# Reading the interface between a minibinder and a DUF397 protein

The starting design was a 75-residue minibinder that laid its first strand and first helix against a DUF397 domain-containing protein from Polyangiaceae. All structures and binding effects here were computed rather than measured, and may be mistaken.

Target sequence, possibly one domain of the protein: MASTKKCGPHTELASNDATRVTRCACGTVHVTLLGPGVTFRMPADAFRGVASGLKVAAERLEDDARFGTTSIN

Starting binder: DQVIYVDFELERATAALRMTLRSKGTIDYRAVIRRNGRPVRRSAGTVPAPSASVAPFFRIVGEHFERARAIDAQN

Predicted complex (target, then binder):
Amino acid sequence: MASTKKCGPHTELASNDATRVTRCACGTVHVTLLGPGVTFRMPADAFRGVASGLKVAAERLEDDARFGTTSIN
Amino acid sequence: DQVIYVDFELERATAALRMTLRSKGTIDYRAVIRRNGRPVRRSAGTVPAPSASVAPFFRIVGEHFERARAIDAQN
């Protein structure tokens, strides 16, 4: 018999104590913030954009930590 | 255009947020917050979102999360 499911099994892309990221067979990425119980569902391209923006923000935090003991901002 | 869904599940409140990331550099959003299964707040809007910035996206999410927390805590 042919399957009637629209979306296949999920594959875990990453997880840690705070975050779980999975992708269903249809390509939708699910990002769960485990503390607050918030789930984001987005296409892979949107996920790549969000991840890139978060990386930039994290790099700015690291720069602030290096120079931020003086509060030069 | 890309669509992101965000769901919050608190003790008594839930929220569903739909954000459309427009190629023209805006985010259109729509949200419903429910308490004990009943809708108690609806919101919608459009904000600027230049392609290199995630700040407007997370600002919308954070504002609706804080609203949902306040609604969850009501007597």

The binder's strand paired with a target strand through backbone hydrogen bonds, from Tyr5 to target Arg41 and from Asp7 to target Thr39. Asp7 also formed a salt bridge with that arginine. The binder's Val6, Phe57, Phe58 and Val61 gathered around target Phe40, while its Gln2 and Phe65 lay toward opposite ends of the interface.

## 1. Gln2Glu/Val61Ile

The thing to know about Gln2Glu/Val61Ile is that it weakened the predicted interaction. Binder Gln2 had rested against target Asp45 and Ala46, and binder Val61 against target Phe40. The variant could not be placed reliably, so charge repulsion near the aspartate and crowding near the ring were only possible explanations. The start remained the running best.

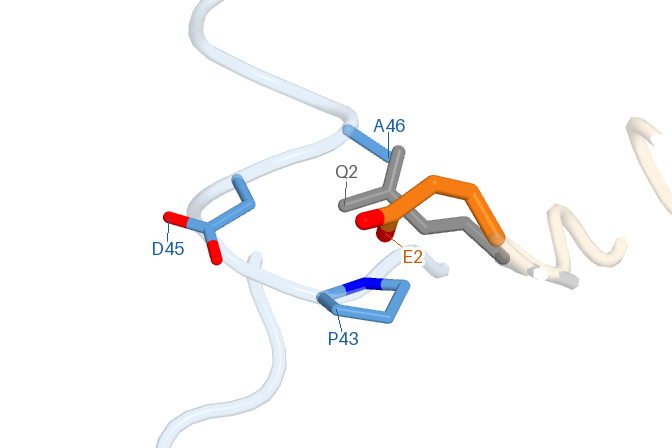
Gln2Glu, with the old side chain in gray, the new one in orange, and target Pro43, Asp45 and Ala46 in blue. The close-ups each come from a single predicted structure, whose polar contacts are dashed; only those that persist from model to model count as bonds in the text.

## 2. Ile4Ser/Phe57Tyr

The Ile4Ser/Phe57Tyr variant's predicted affinity decreased. Binder Ile4 had contacted target Met42 and Ala46, and binder Phe57 had met target Phe40. Both replacements brought hydroxyl groups to nonpolar contacts, a plausible cost, although no dependable pose emerged to show it.

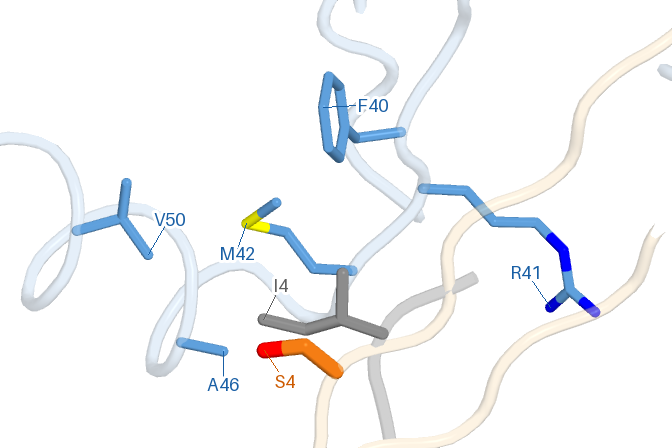
Ile4Ser beside target Phe40, Met42, Ala46 and Val50.

## 3. Tyr5Asp

With Tyr5Asp, the binder was predicted to hold the target about as tightly. Aspartate kept both the backbone hydrogen bond and the packing with target Arg41. A backbone bond needs no particular side chain, which may explain the tolerance. The running best kept tyrosine.

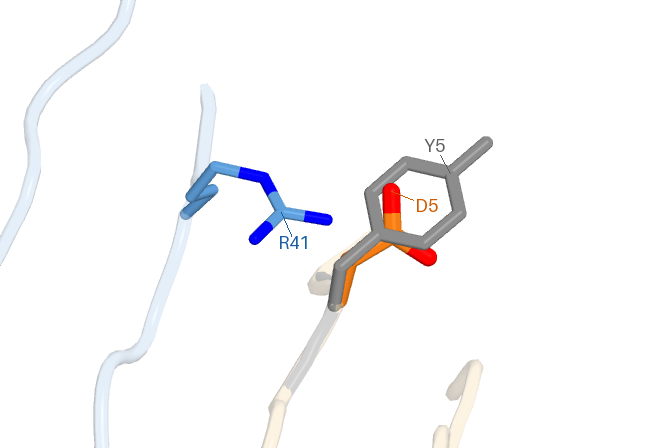
Tyr5Asp beside target Arg41.

## 4. Phe65Tyr

Introducing Phe65Tyr gave an improvement in predicted binding. This helix position lay against target Pro36 and Val38 both before and after, so the contacts did not explain the gain. Tyrosine preserves the ring and adds a hydroxyl, which might suit a partly exposed edge. Tyr65 was carried forward.

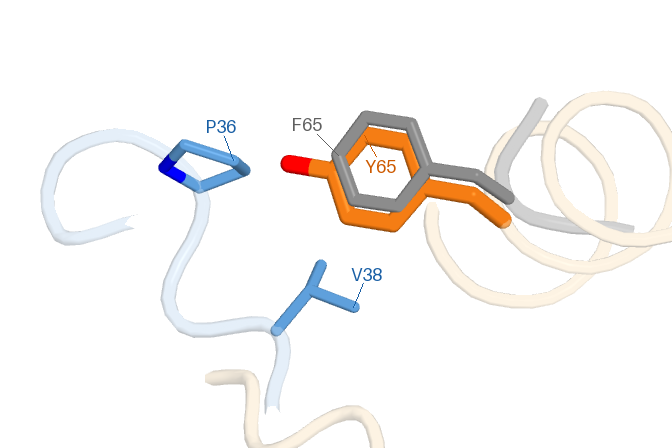
Phe65Tyr with target Pro36 and Val38.

## 5. Phe8Asn/Val54Ser

Phe8Asn/Val54Ser on the binder sent predicted binding far below the running best. Binder Phe8 had covered target Val38, and binder Val54 had sat against Gly53 in a target helix. The variant had no trustworthy placement. Smaller, polar side chains probably gave up hydrophobic packing at one or both sites.

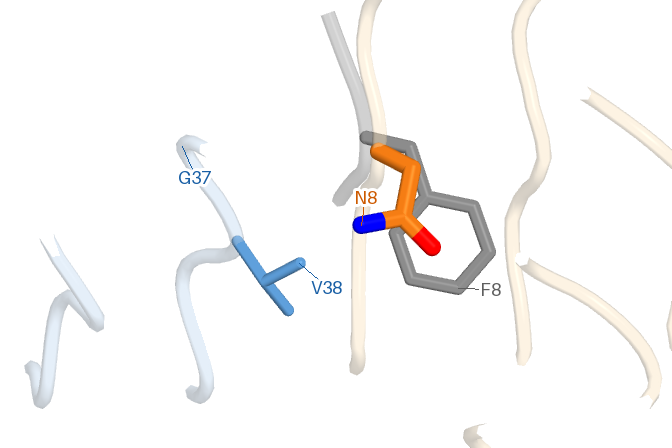
Phe8Asn near target Gly37 and Val38.

## 6. Phe8Val/Glu9Arg

The main point about Phe8Val/Glu9Arg is that it greatly strengthened the modelled interaction. Valine kept the contact with target Val38. Where binder Glu9 had only grazed target Gly37, Arg9 made a backbone hydrogen bond to it, and binder Ile4 gained contact with target Phe40. Longer strand pairing may have helped, but neither replacement was tested alone. Both entered the running best.

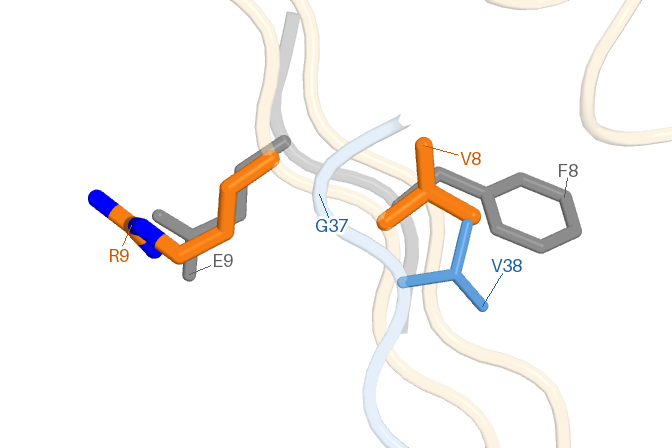
Phe8Val/Glu9Arg alongside target Gly37 and Val38.

## 7. Tyr5Phe/Asp7Ile

The Tyr5Phe/Asp7Ile variant's computed affinity fell. Both backbone hydrogen bonds survived, but binder position 5 stopped packing against target Arg41, and position 7 traded its salt bridge with that arginine for simple packing. Isoleucine cannot balance a positive charge, making the lost ion pair a likely contributor.

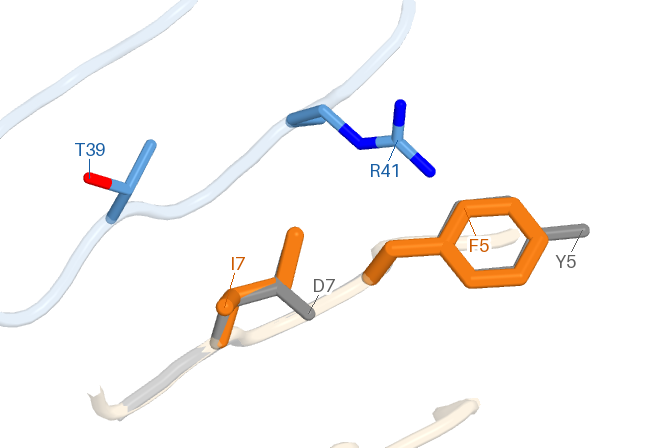
Tyr5Phe/Asp7Ile opposite target Thr39 and Arg41.

## 8. Val54Asp/Val61Trp

With Val54Asp/Val61Trp, the binder was expected to bind far less tightly. The two valines had touched target Gly53 and Phe40, respectively. Burying a charge is costly, and tryptophan needs much more room than valine. Either could have dislodged the helix, though the variant's position was too uncertain to tell.

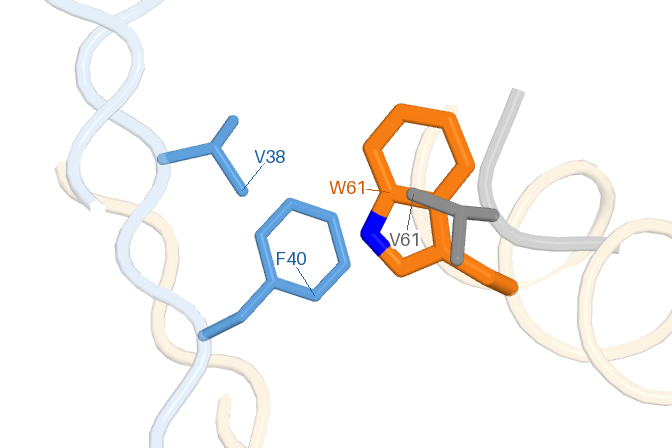
Val61Trp near target Val38 and Phe40.

## 9. Asp7Pro/Phe58Val

Introducing Asp7Pro/Phe58Val brought a steep decline in predicted binding, and no reliable complex. Proline lacks both the amide hydrogen used in strand pairing and the charge that had attracted target Arg41. Valine was probably also too short to replace binder Phe58, which had spanned target Phe40, Val50 and Leu54.

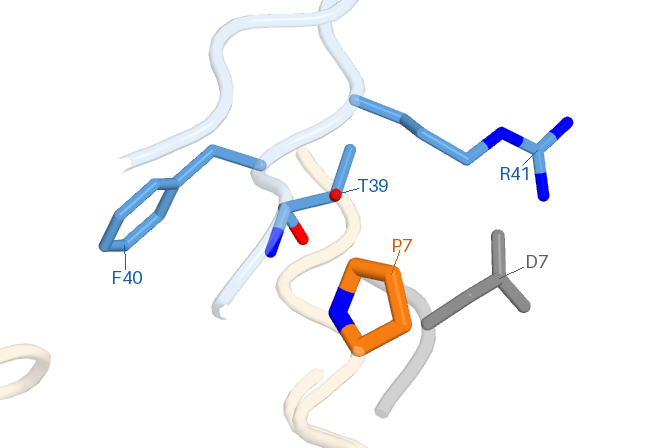
Asp7Pro beside target Thr39, Phe40 and Arg41.

## 10. Val6Leu/Phe58Met

Val6Leu/Phe58Met put modelled binding far below the running best. Both original binder residues had pressed against target Phe40, and the new contacts could not be established. Because both replacements were still hydrophobic, the result suggested that shape mattered here as well: leucine is longer than valine, and methionine is more flexible than a ring.

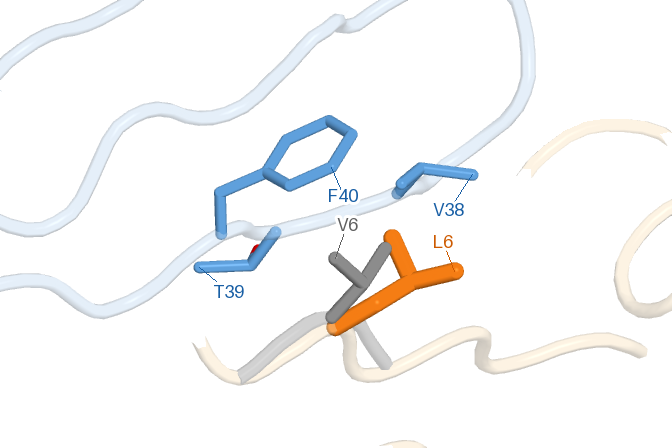
Val6Leu with target Val38, Thr39 and Phe40.

## 11. Val8Met/Phe57Ile

What mattered about Val8Met/Phe57Ile was that it strengthened the predicted interaction. Methionine kept the contact with target Val38, whereas binder Ile57 left target Phe40 and only brushed target Val50. Binder Ile4 also lost its contacts with target Phe40 and Ala46. These changes did not explain the gain, although flexible methionine may have fitted its site better. Both replacements were carried forward.

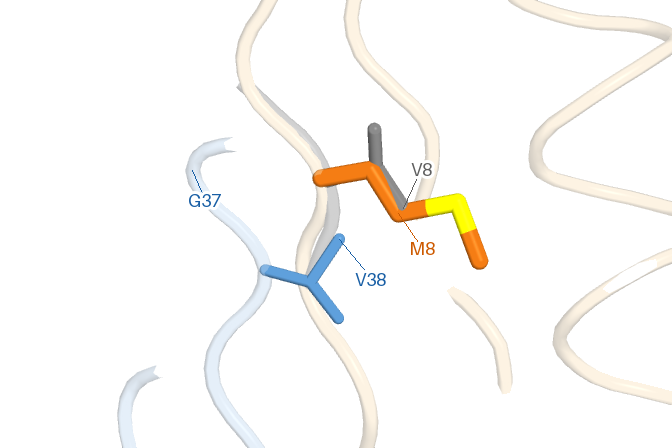
Val8Met next to target Gly37 and Val38.

## 12. Met8Gln/Arg9Leu

The Met8Gln/Arg9Leu variant's expected affinity decreased. Packing against target Val38 and the backbone bond to target Gly37 both persisted, leaving no obvious cause. Glutamine resembles methionine in length, but its polar amide may have been a poorer neighbour for valine; the leucine could equally have contributed.

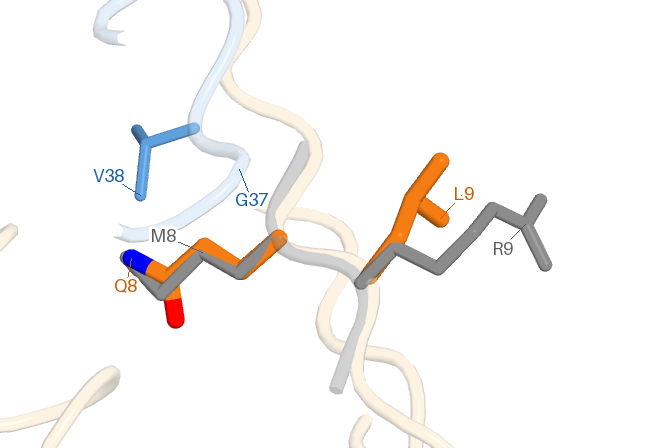
Met8Gln/Arg9Leu beside target Gly37 and Val38.

## 13. Val54Ala/Phe58Tyr

With Val54Ala/Phe58Tyr, the binder was predicted to bind much less tightly. In the running best, Val54 touched target Val50 and Gly53, next to the binder's Phe58. No credible pose was obtained. Alanine may have left a gap, or the tyrosine hydroxyl may have fitted poorly among the target's nonpolar Phe40, Val50 and Leu54.

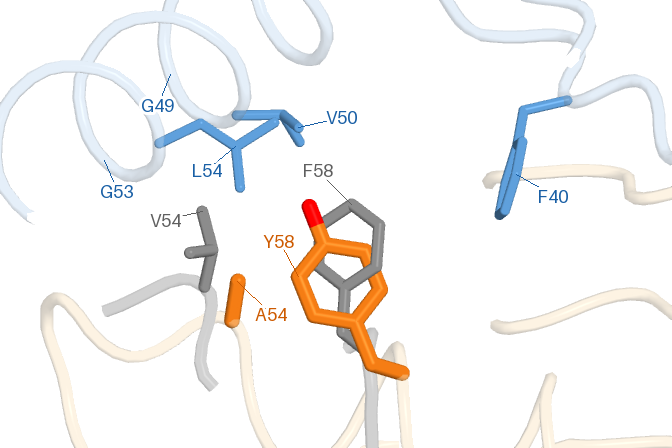
Val54Ala/Phe58Tyr facing target Phe40, Val50, Gly53 and Leu54.

## 14. Gln2Ile/Phe58Ala

Introducing Gln2Ile/Phe58Ala produced a large drop in computed binding. Binder Ile2 kept target Ala46 and exchanged target Asp45 for Pro43, while binder Ala58 made no lasting contact with the target. Losing the ring that bridged the target's strand and helix seemed the likelier cause, though it was not isolated.

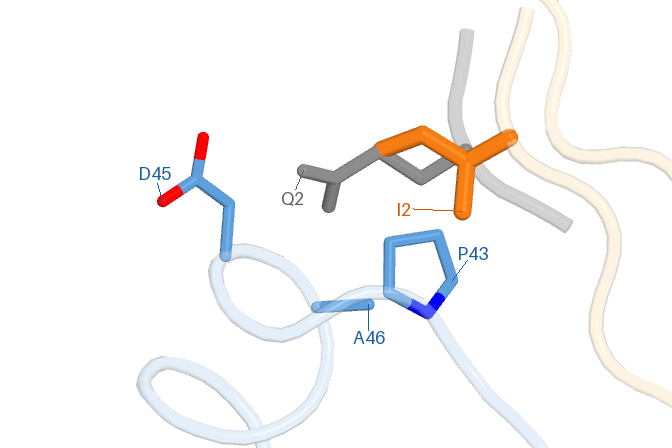
Gln2Ile near target Pro43, Asp45 and Ala46.

## 15. Ile4Phe/Tyr65Pro

Ile4Phe/Tyr65Pro on the binder left predicted binding sharply down against the running best, with the pose unresolved. Phenylalanine may have been too bulky beside target Met42. Proline removed the ring that had met target Pro36 and Val38, and could also have distorted the binder's helix.

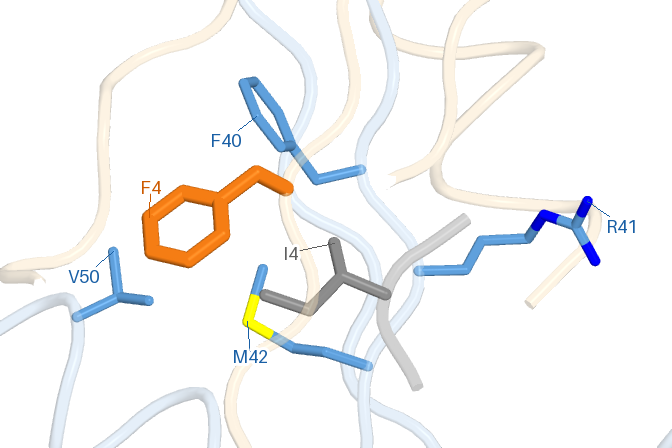
Ile4Phe, laid onto the earlier design's pose, with target Phe40, Arg41, Met42 and Val50.

## 16. Ile4Tyr

The thing to note about Ile4Tyr is that it greatly weakened the modelled interaction. Tyrosine retained target Met42 and reached target Ala46, while binder Gln2 lost touch with target Asp45. That modest rearrangement hardly explained so large a loss. Together with the serine and phenylalanine variants, it suggested a preference for a medium-sized aliphatic side chain.

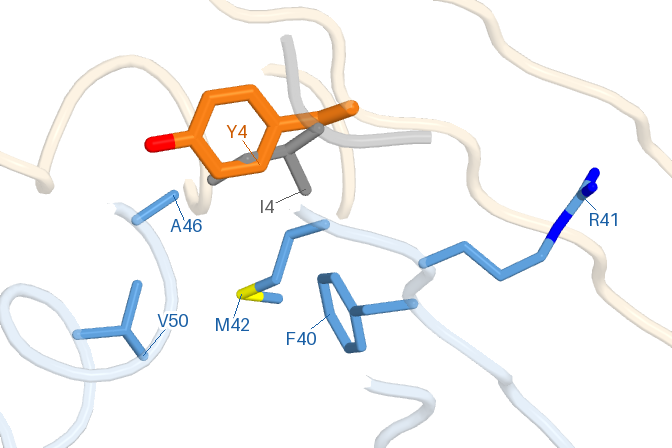
Ile4Tyr among target Phe40, Met42, Ala46 and Val50.

## 17. Asp7Ile/Ala52Thr

The Asp7Ile/Ala52Thr variant's predicted affinity declined. Binder Ile7 kept the backbone bond to target Thr39 but lost the salt bridge to target Arg41, while binder Ile4 regained target Phe40. Position 52, in a binder loop, had no stable target contact in either form. Asp7Ile had now accompanied losses with different partners, adding weight to the salt bridge explanation.

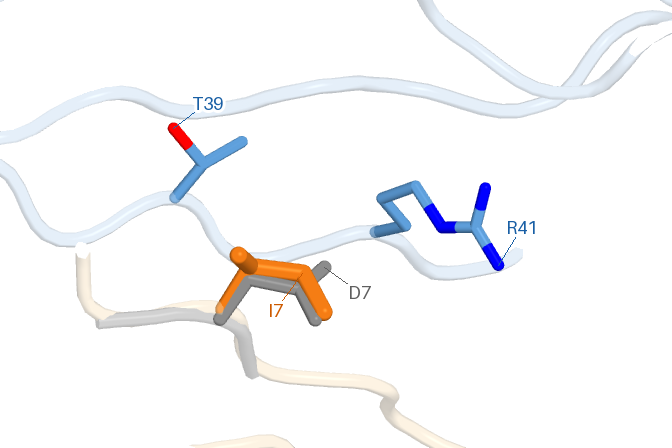
Asp7Ile opposite target Thr39 and Arg41.

## 18. Phe58Leu/Tyr65Ile

With Phe58Leu/Tyr65Ile, the binder was computed to hold the target far more weakly. Leucine only skimmed target Leu54, and isoleucine kept target Val38 but lost target Pro36. The backbone bond from binder Arg9 to target Gly37 also disappeared, suggesting that poorer helix packing could loosen the neighbouring strand.

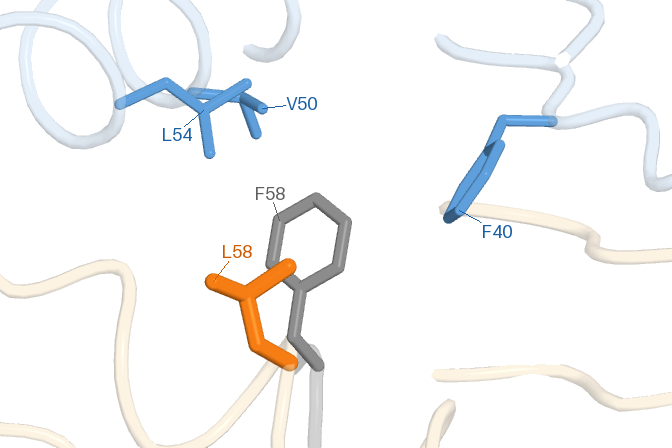
Phe58Leu with target Phe40, Val50 and Leu54.

## 19. Val3Thr/Ala44Arg

Introducing Val3Thr/Ala44Arg gave essentially no shift in predicted binding. Threonine, like the similarly shaped valine, made only glancing contact with target Arg41, Met42 and Pro43. Position 44, on the binder's fourth strand, engaged the target steadily in neither form. The running best was unchanged.

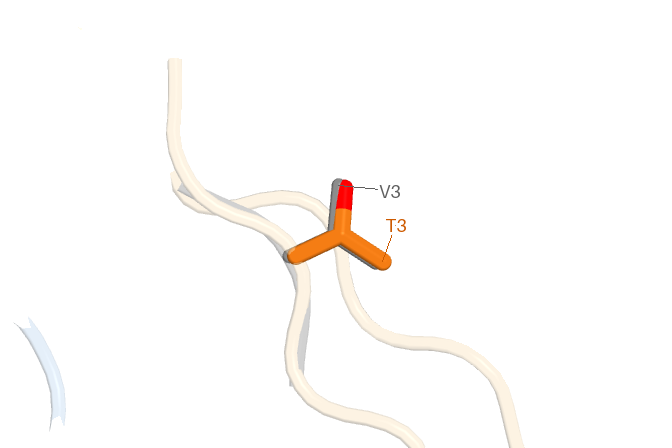
Val3Thr, with no target residue close enough to be drawn.

## What this target wants from a binder

The best design overall was variant 11, carrying Phe8Met/Glu9Arg/Phe57Ile/Phe65Tyr relative to the start. Its predicted binding was far better than the start's, and its interface was modelled with confidence.

Final binder: DQVIYVDMRLERATAALRMTLRSKGTIDYRAVIRRNGRPVRRSAGTVPAPSASVAPIFRIVGEHYERARAIDAQN

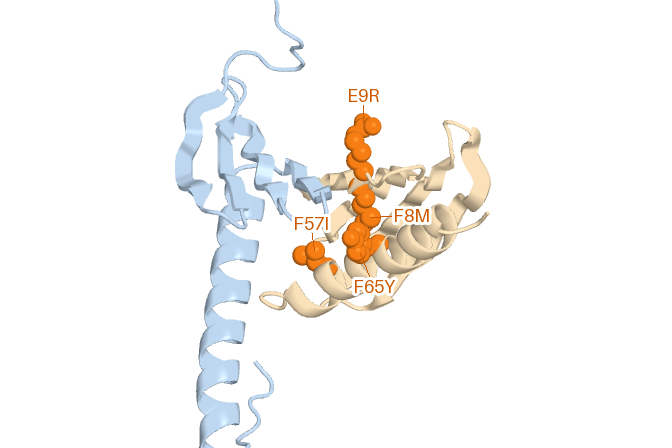
The whole final complex, with the target in pale blue, the binder in pale orange, and side chains that differ from the start as orange spheres.

The predictions favored a binder strand paired through positions 5, 7 and 9 with the backbone of target Arg41, Thr39 and Gly37, with aspartate at 7 supplying a salt bridge. Between these bonds and beside them, they favored aliphatic side chains: binder Ile4 against target Met42, Val6 against target Phe40, and Met8 against target Val38. Met8, Arg9 and Ile57 each arrived with another replacement, so their separate contributions remained unknown.

On the binder's helix, the predictions favored compact valines at 54 and 61, tyrosine at 65, and phenylalanine at 58 to span target Phe40, Val50 and Leu54. Every variant lacking Phe58 fared far worse, although each carried a second replacement. Binder positions 3, 5 and 44 tolerated the polar or charged residues tried, and position 57 did not need a ring.

The predictions argued against aromatic bulk at binder position 4 and, on the less direct evidence of paired replacements, against proline in the contacting strand or helix, loss of the charge at position 7, and polar groups in the hydrophobic centre of the interface.